# Editing a helical minibinder against a DUF3343 protein

How do you get straight helices to grip a surface that is part helix, part strand and part loop? This site on the DUF3343 domain-containing protein from Falseniella ignava mixes oily side chains with charged ones, beside a loop rich in glycine and serine. A binder has to cover the nonpolar parts without stranding polar groups away from water.

The target sequence, which may be one domain of the protein: MRLNVYVSFEDLYEAIEYDKIAKERGLSGKLVSVPREISSGCGYAWRTRRHSVSQLHQMMEDIKFSAIHDLS

The starting design, an 80-residue minibinder: SEDEMLKKVIDVMQNVIDELEEEKKDAQEEILERMKKVLKQYRKYYNEYIEKGDPKLIEKLKELEEEMQELIFEFQALLQ

Predicted starting complex, target first:
Amino acid sequence: MRLNVYVSFEDLYEAIEYDKIAKERGLSGKLVSVPREISSGCGYAWRTRRHSVSQLHQMMEDIKFSAIHDLS
Amino acid sequence: SEDEMLKKVIDVMQNVIDELEEEKKDAQEEILERMKKVLKQYRKYYNEYIEKGDPKLIEKLKELEEEMQELIFEFQALLQ
């Protein structure tokens, strides 16, 4: 089973900080262009294929982001 | 710190371009070429900024960031 979860942001610098901290915390994901299903203020999103929405709330809620979208 | 952030912007722009190259359709090829040109100019102004430290170059970099954002939205609008 493959997850397809995206985190959206208001600006590019939020996205970069999120990706940095996610990597430091051992999460698997990367910055990508936002898919059509998601409105994003900056055009970039953080995509993971290995972490659920609940995992991200547990591990990344303290980091600034706009929303988490489950497109699995 | 500021240098590290700009370097990460370059990395993100390159990664997005690489991924879109794999998924592009004919209609999106022109937009992708424009994105590549924006990143090329971004790298040029970044290198000049590292060498000279001229704060006016930061404004040029921000303009290119905004242009890239618009190009990403244009690319996505043509994806069907």
């Amino acid at each position: 089973m493959r997850l397809n979860v995206y985190v959206s942001f208001e600006d590019l610098y939020e996205a970069i900080e999120y990706d940095k901290i996610a990597k430091e915390r051992g999460l698997s994901g990367k910055l990508v262009s936002v898919p059509r299903e998601i409105s994003s203020g900056c055009g970039y999103a953080w995509r993971t294929r290995r972490h659920s929405v609940s995992q991200l709330h547990q591990m990344m809620e303290d980091i600034k982001f706009s929303a988490i979208h489950d497109l699995s | 710190s500021e240098d590290e952030m700009l370097k990460k912007v370059i990395d993100v722009m390159q990664n997005v371009i690489d991924e879109l190259e794999e998924e592009k359709k004919d209609a999106q090829e022109e937009i992708l070429e424009r994105m590549k040109k924006v990143l090329k100019q971004y790298r040029k102004y970044y290198n000049e900024y590292i060498e000279k430290g001229d704060p006016k170059l930061i404004e040029k970099l921000k303009e290119l960031e905004e242009e890239m954002q618009e190009l990403i939205f244009e690319f996505q609008a043509l994806l069907q």

All the structures and binding changes described here are computed, and none has been measured. Each design is made from the running best and compared with it.

## K8R/I31T

With K8R/I31T, the binder is predicted to bind far more tightly than the start. On helix 1, K8 rests against target I16, while the longer R8 also reaches target K20. The binder's Q80 picks up a contact with target R36. Position 31, on helix 2, has no lasting contact before or after. This design cannot separate the two edits, and both carry forward in the new running best.

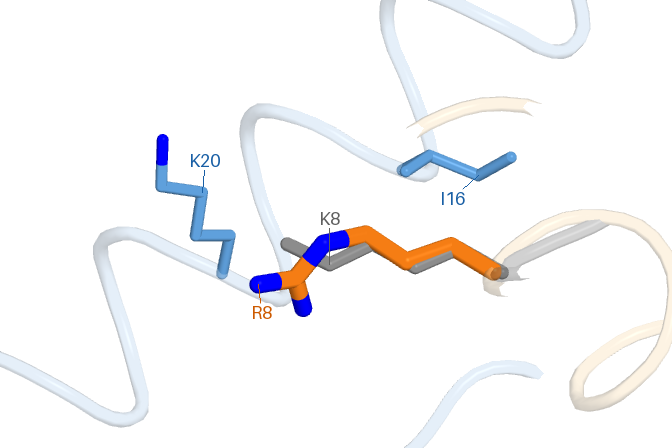
K8R beside target I16 and K20, with the old side chain in gray, the new one in orange and target residues in blue. Each close-up shows one of several predicted models, with close polar atoms joined by dashes; the text goes by what most predictions agree on, which may be fewer bonds.

## A27P

Adding A27P is predicted to tighten binding. Neither residue at this helix 2 position engages the target. Elsewhere, binder V16 gains target S33, R8 leaves target K20, and Q69 and Q76 lose hydrogen bonds to the target's G41 backbone and S33, respectively. These shifts don't readily explain the gain, though proline may favor a useful backbone shape. A27P joins the running best.

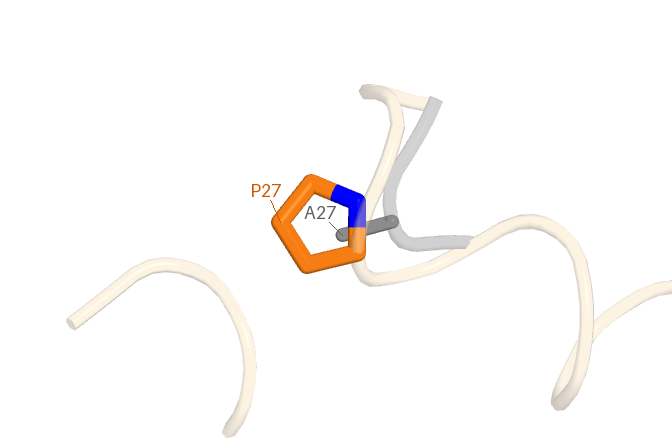
A27P, with no target residue near enough to draw.

## L20A

The L20A design is predicted to bind more weakly. L20, on helix 1, only grazes target S33, and alanine falls out of reach. New hydrogen bonds from binder N15 and Q76 don't rescue it, so leucine may matter mainly for supporting the binder's own helices. L20 stays.

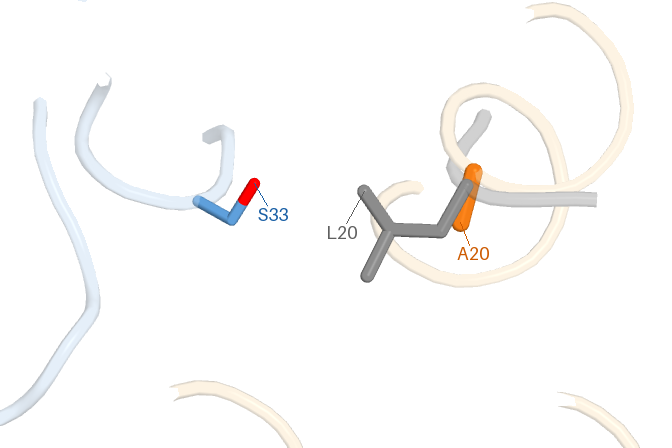
L20A near target S33.

## R8Y

R8Y leaves predicted binding about the same. Tyrosine keeps arginine's contact with target I16, adds target D19 and K20, and hydrogen bonds to D19. Binder E65 meanwhile shifts its packing from target Y13 to L12. Extra contacts need not bring a net gain, and the running best keeps R8.

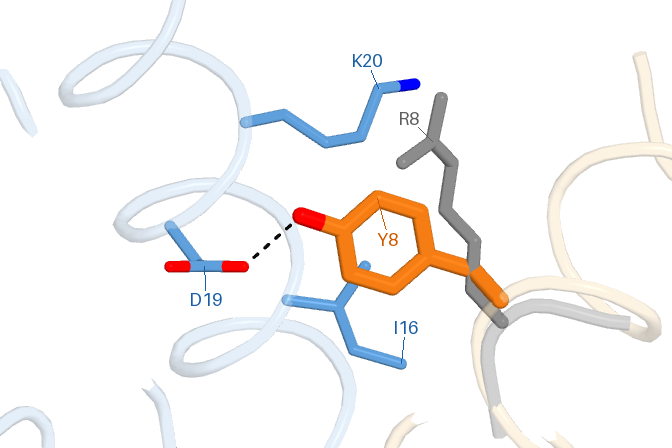
R8Y with target I16, D19 and K20.

## R8K

Restoring lysine with R8K makes no appreciable difference to predicted binding. Both positively charged side chains lie against target I16. Arginine is thus dispensable here, which hints that I31T drove the earlier gain, although that edit was not tested alone. The running best is unchanged.

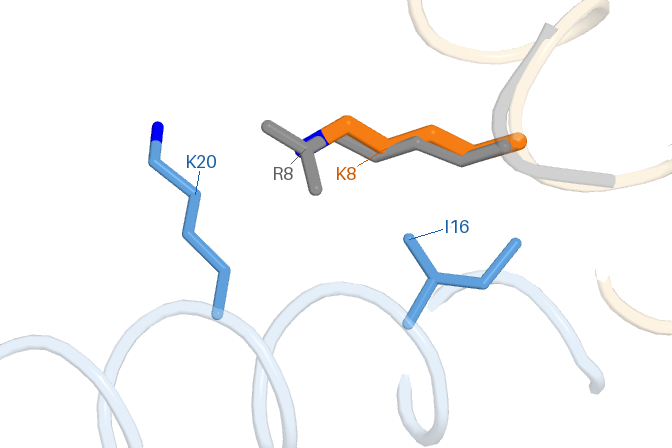
R8K beside target I16 and K20.

## Q76L/L79F

Together, Q76L/L79F are predicted to weaken binding greatly. On helix 3, Q76 hydrogen bonds to the backbone of target V34, which leucine can only brush. F79 meets target R36 as L79 does, while binder V16 loses target S33. The missing hydrogen bond is a plausible cause, but the bulkier phenylalanine could contribute. Neither edit is kept.

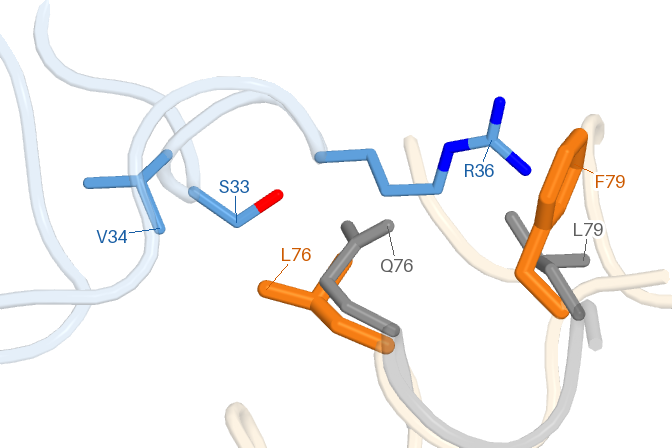
Q76L/L79F with target S33, V34 and R36.

## R8K/Q69K

The R8K/Q69K design is predicted to bind about as tightly as the running best. Position 8 still touches target I16, and K69 on helix 3 takes over glutamine's contact with target C42, suggesting that either long polar side chain serves. Binder V9 loses target I16 and F73 loses target C42, at no evident net cost. The pair is not carried forward.

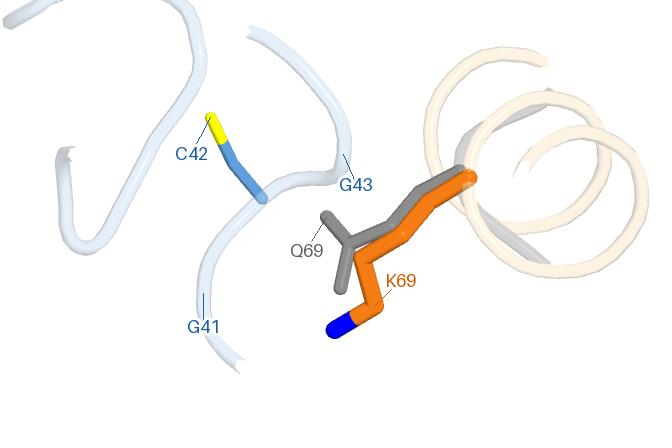
Q69K beside target G41, C42 and G43.

## V12E/E65L

For V12E/E65L, the prediction is much weaker binding. In the running best, V12 on helix 1 nestles against target L31 and Y44, and E65 on helix 3 hydrogen bonds to target Y13. The edited binder cannot be placed reliably, so its contacts are unknown. Burying a charge in a nonpolar patch is a likely problem, though E65L also removes a polar partner. Both edits are dropped.

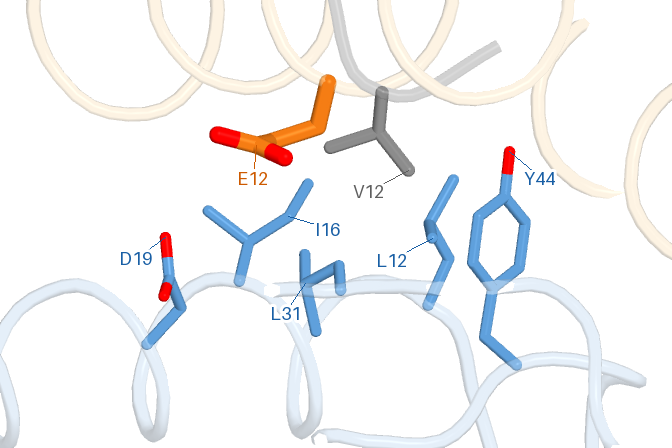
V12E among target L12, I16, D19, L31 and Y44.

## Q69W/Q80R

Q69W/Q80R is predicted to bind far more weakly. Before the edits, Q69 lies against target C42 and the terminal Q80 against target R36. Afterward, no dependable bound arrangement emerges. Tryptophan may crowd the target loop, or arginine may repel R36, and this design cannot tell which. Both glutamines remain.

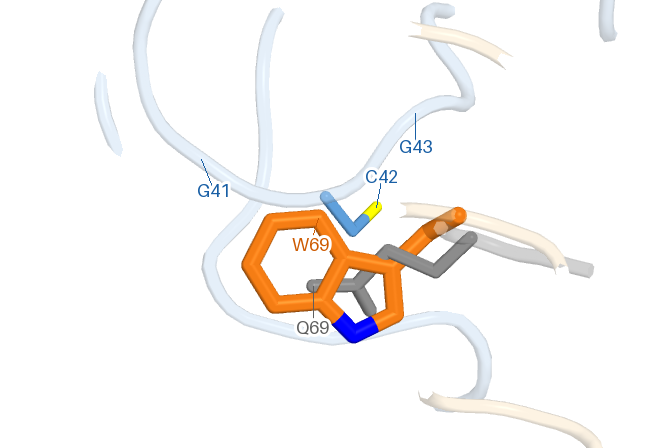
Q69W near target G41, C42 and G43.

## E65V

Predicted binding weakens with E65V. Valine touches target L12 and Y13 but cannot make glutamate's hydrogen bond to Y13, and binder F73 loses target G41. The added nonpolar contact apparently does not make up for these losses, and valine is also less at home in a helix. E65 is retained.

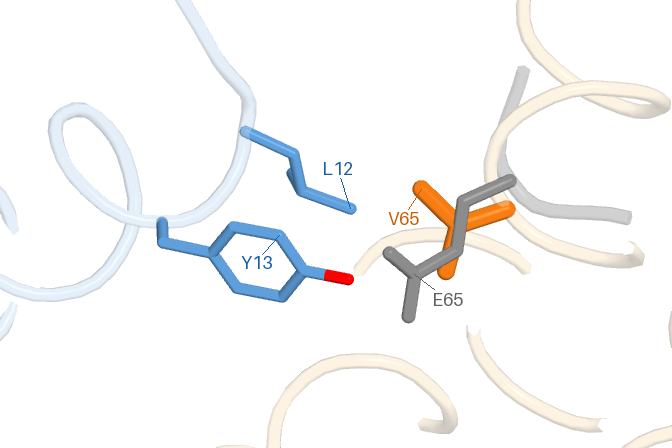
E65V with target L12 and Y13.

## I72A/F73I

The I72A/F73I pair brings a large drop in predicted binding. On helix 3, I72 sits against target G43 and Y44, while F73 spreads over target V34 and the loop from S39 to G43. A72 merely skims target S33 and G43, and I73 keeps only G43. Binder Q76 also loses its backbone hydrogen bond. Smaller side chains probably leave the loop poorly covered, although each edit's share is unknown. Neither is adopted.

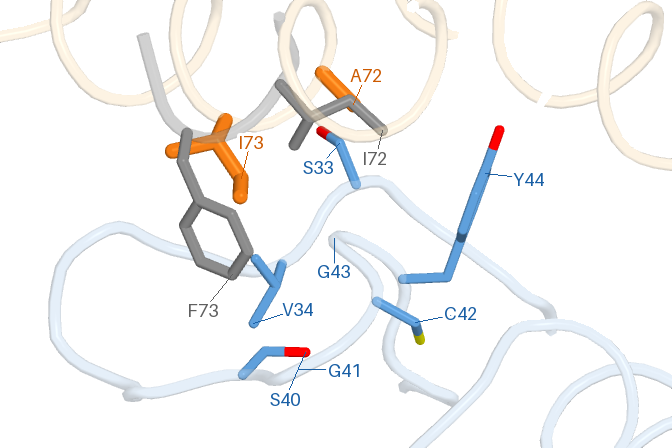
I72A/F73I with target S33, V34 and S40 through Y44.

## R8F

With R8F, the binder is predicted to bind much more weakly. Phenylalanine touches target I16 just as arginine does. Binder E65 loses its packing against target Y13, but that also happens with R8Y, so the contacts don't explain the result. Since lysine, arginine and tyrosine all have polar tips, this position may need one. R8 stays.

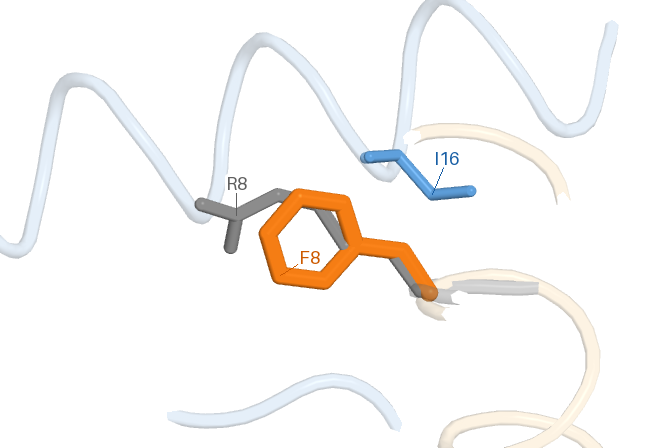
R8F beside target I16.

## E65P

E65P is predicted to loosen binding. Proline touches target L12, giving up both the contact and the hydrogen bond that glutamate makes with target Y13. It also lacks a backbone NH and may disturb helix 3. As with valine, lost polarity and poorer helix formation are both possible causes. The edit is discarded.

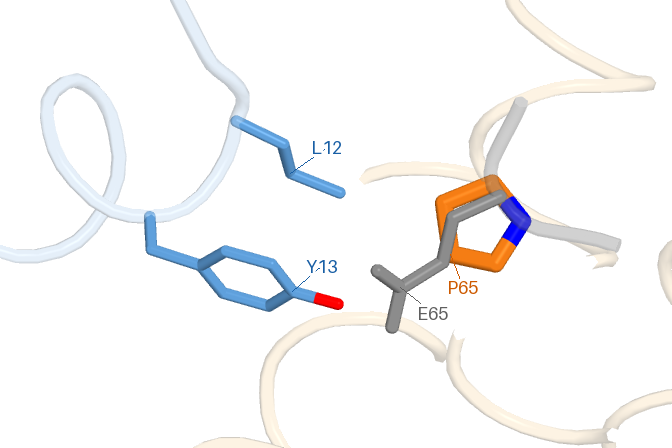
E65P near target L12 and Y13.

## V12I

The V12I design is predicted to bind more weakly. Isoleucine preserves valine's contacts with target L31 and Y44 and adds target I16, so lost contact is not the explanation. The space may simply fit valine too closely to take another carbon. The running best keeps V12.

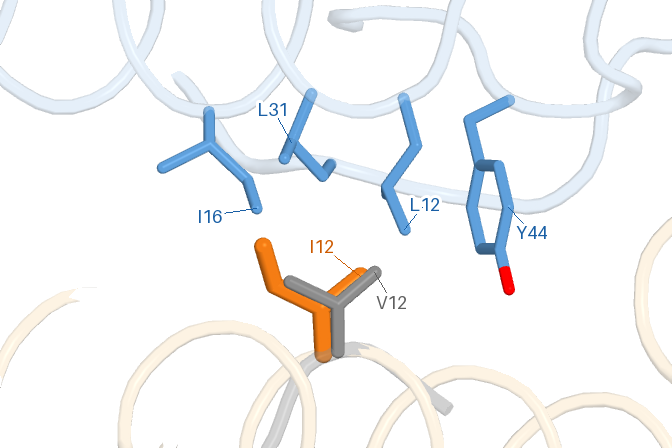
V12I among target L12, I16, L31 and Y44.

## M5F

Predicted binding holds roughly steady with M5F. Early in helix 1, phenylalanine covers target Y13 and I16 as methionine does, suggesting room for either large nonpolar residue. Binder R8 gains target K20, and E65 moves from target Y13 to L12, so its hydrogen bond appears dispensable in this setting. M5 remains.

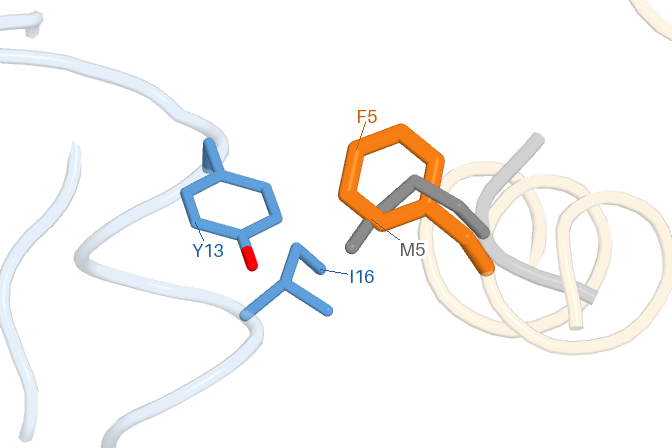
M5F with target Y13 and I16.

## V16A

V16A is predicted to weaken binding sharply. V16, on helix 1, lies across target V32, S33 and Y44, whereas alanine scarcely reaches Y44. New contacts from binder E19 and E65 do not compensate. Removing valine's branches probably leaves a gap over the target's strands, and the edit is not kept.

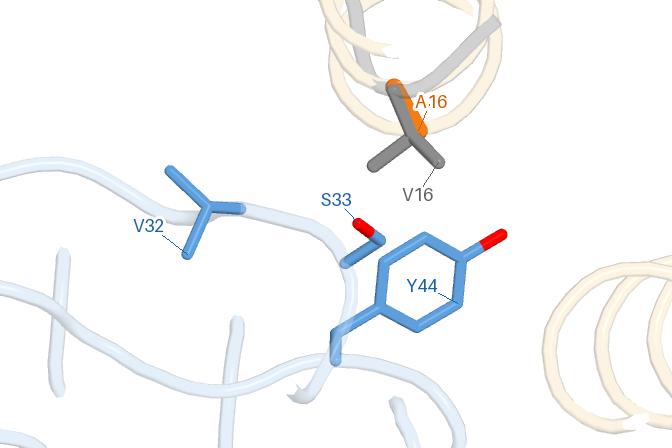
V16A beside target V32, S33 and Y44.

## L20Y

The binder carrying L20Y is predicted to bind far more weakly. Tyrosine turns leucine's glancing touch on target S33 into a full contact with a hydrogen bond. However, binder V16, I72 and F73 lose target V32, G43 and G41, respectively. The larger ring may push these neighbors out of position, costing more than it adds. L20 is retained.

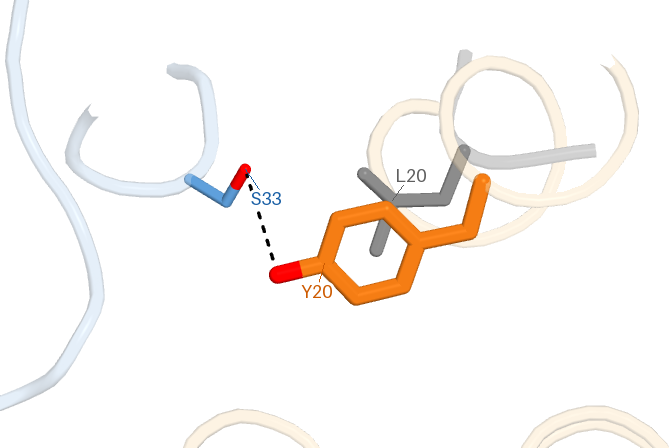
L20Y near target S33.

## V9I/V16F

Much weaker binding is predicted for V9I/V16F. In the running best, V9 on helix 1 meets target L12 and I16, and V16 meets target V32, S33 and Y44. With both enlarged, the binder has no trustworthy placement. Crowding is a reasonable guess, especially from phenylalanine, but neither edit is isolated. Both valines stay.

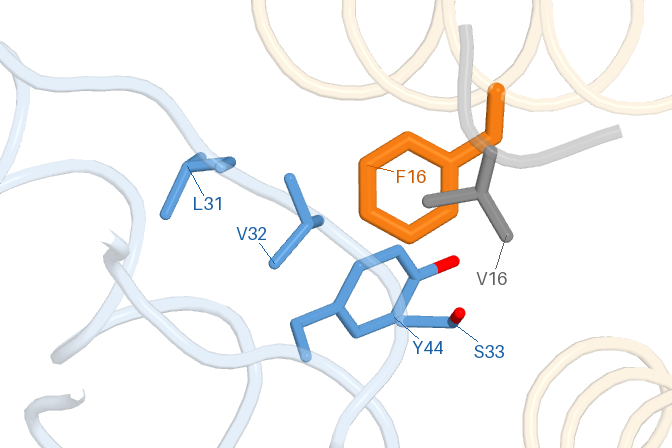
V16F with target L31, V32, S33 and Y44.

## V12D/E19D

The V12D/E19D design is predicted to bind far more weakly. Its position on the target is uncertain, leaving only the old contacts to reason from. D12 would bring a charge to target L31 and Y44, where valine sits. On the same helix, E19 forms salt bridges with target K30 and R47, which the shorter aspartate might not reach. Neither edit carries forward.

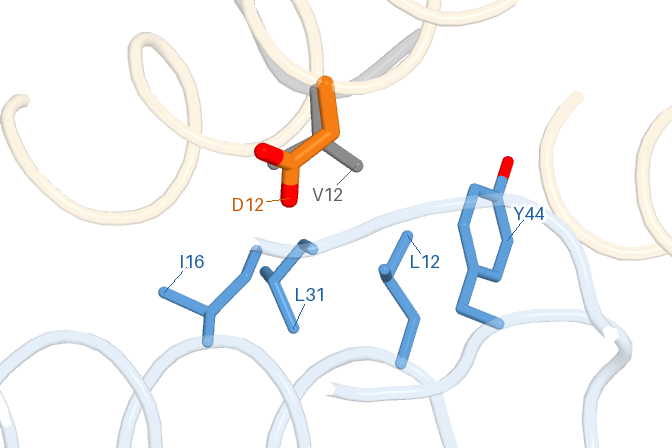
V12D, laid onto the earlier design's pose, with target L12, I16, L31 and Y44.

## The final design: K8R/A27P/I31T

The overall best carries K8R/A27P/I31T. It is predicted to bind far more tightly than the start, and its interface is modelled with confidence.

Its sequence: SEDEMLKRVIDVMQNVIDELEEEKKDPQEETLERMKKVLKQYRKYYNEYIEKGDPKLIEKLKELEEEMQELIFEFQALLQ

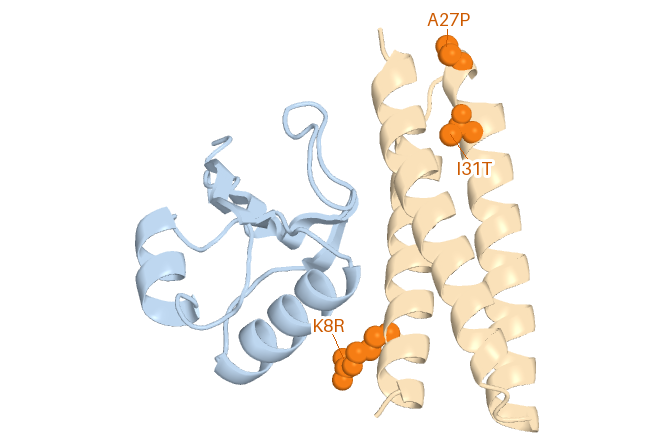
The whole final complex, with the target in pale blue, the binder in pale orange and the side chains changed by K8R/A27P/I31T as orange spheres.

## What this target wants from a binder

The predictions favor a closely fitted nonpolar center. On binder helix 1, that means valine at 12 against target L31 and Y44, and valine at 16 across target V32, S33 and Y44. Binder M5 and V9 cover the target's helix, with phenylalanine tolerated at 5. On helix 3, the bulky I72 and F73 cover target Y44 and the adjoining loop, though their importance is shown only as a pair.

Around that center, the predictions favor polar groups: arginine, lysine or tyrosine at binder position 8, and glutamate at 65 near target Y13. Paired edits also support keeping binder E19 for target K30 and R47, and Q76 for the target's V34 backbone, while position 69 accepts glutamine or lysine. Leucine is preferred at binder position 20, and P27 and T31 are worth keeping although neither steadily touches the target.

The binder edits that the predictions disfavor are shrinking V16, enlarging V12, swapping L20 for alanine or tyrosine, and placing phenylalanine at 8 or valine or proline at 65. Negative charge at 12 and large rings at 16 or 69 also look risky, on the evidence of paired edits. At this site, an added contact or hydrogen bond is not enough by itself to tighten predicted binding.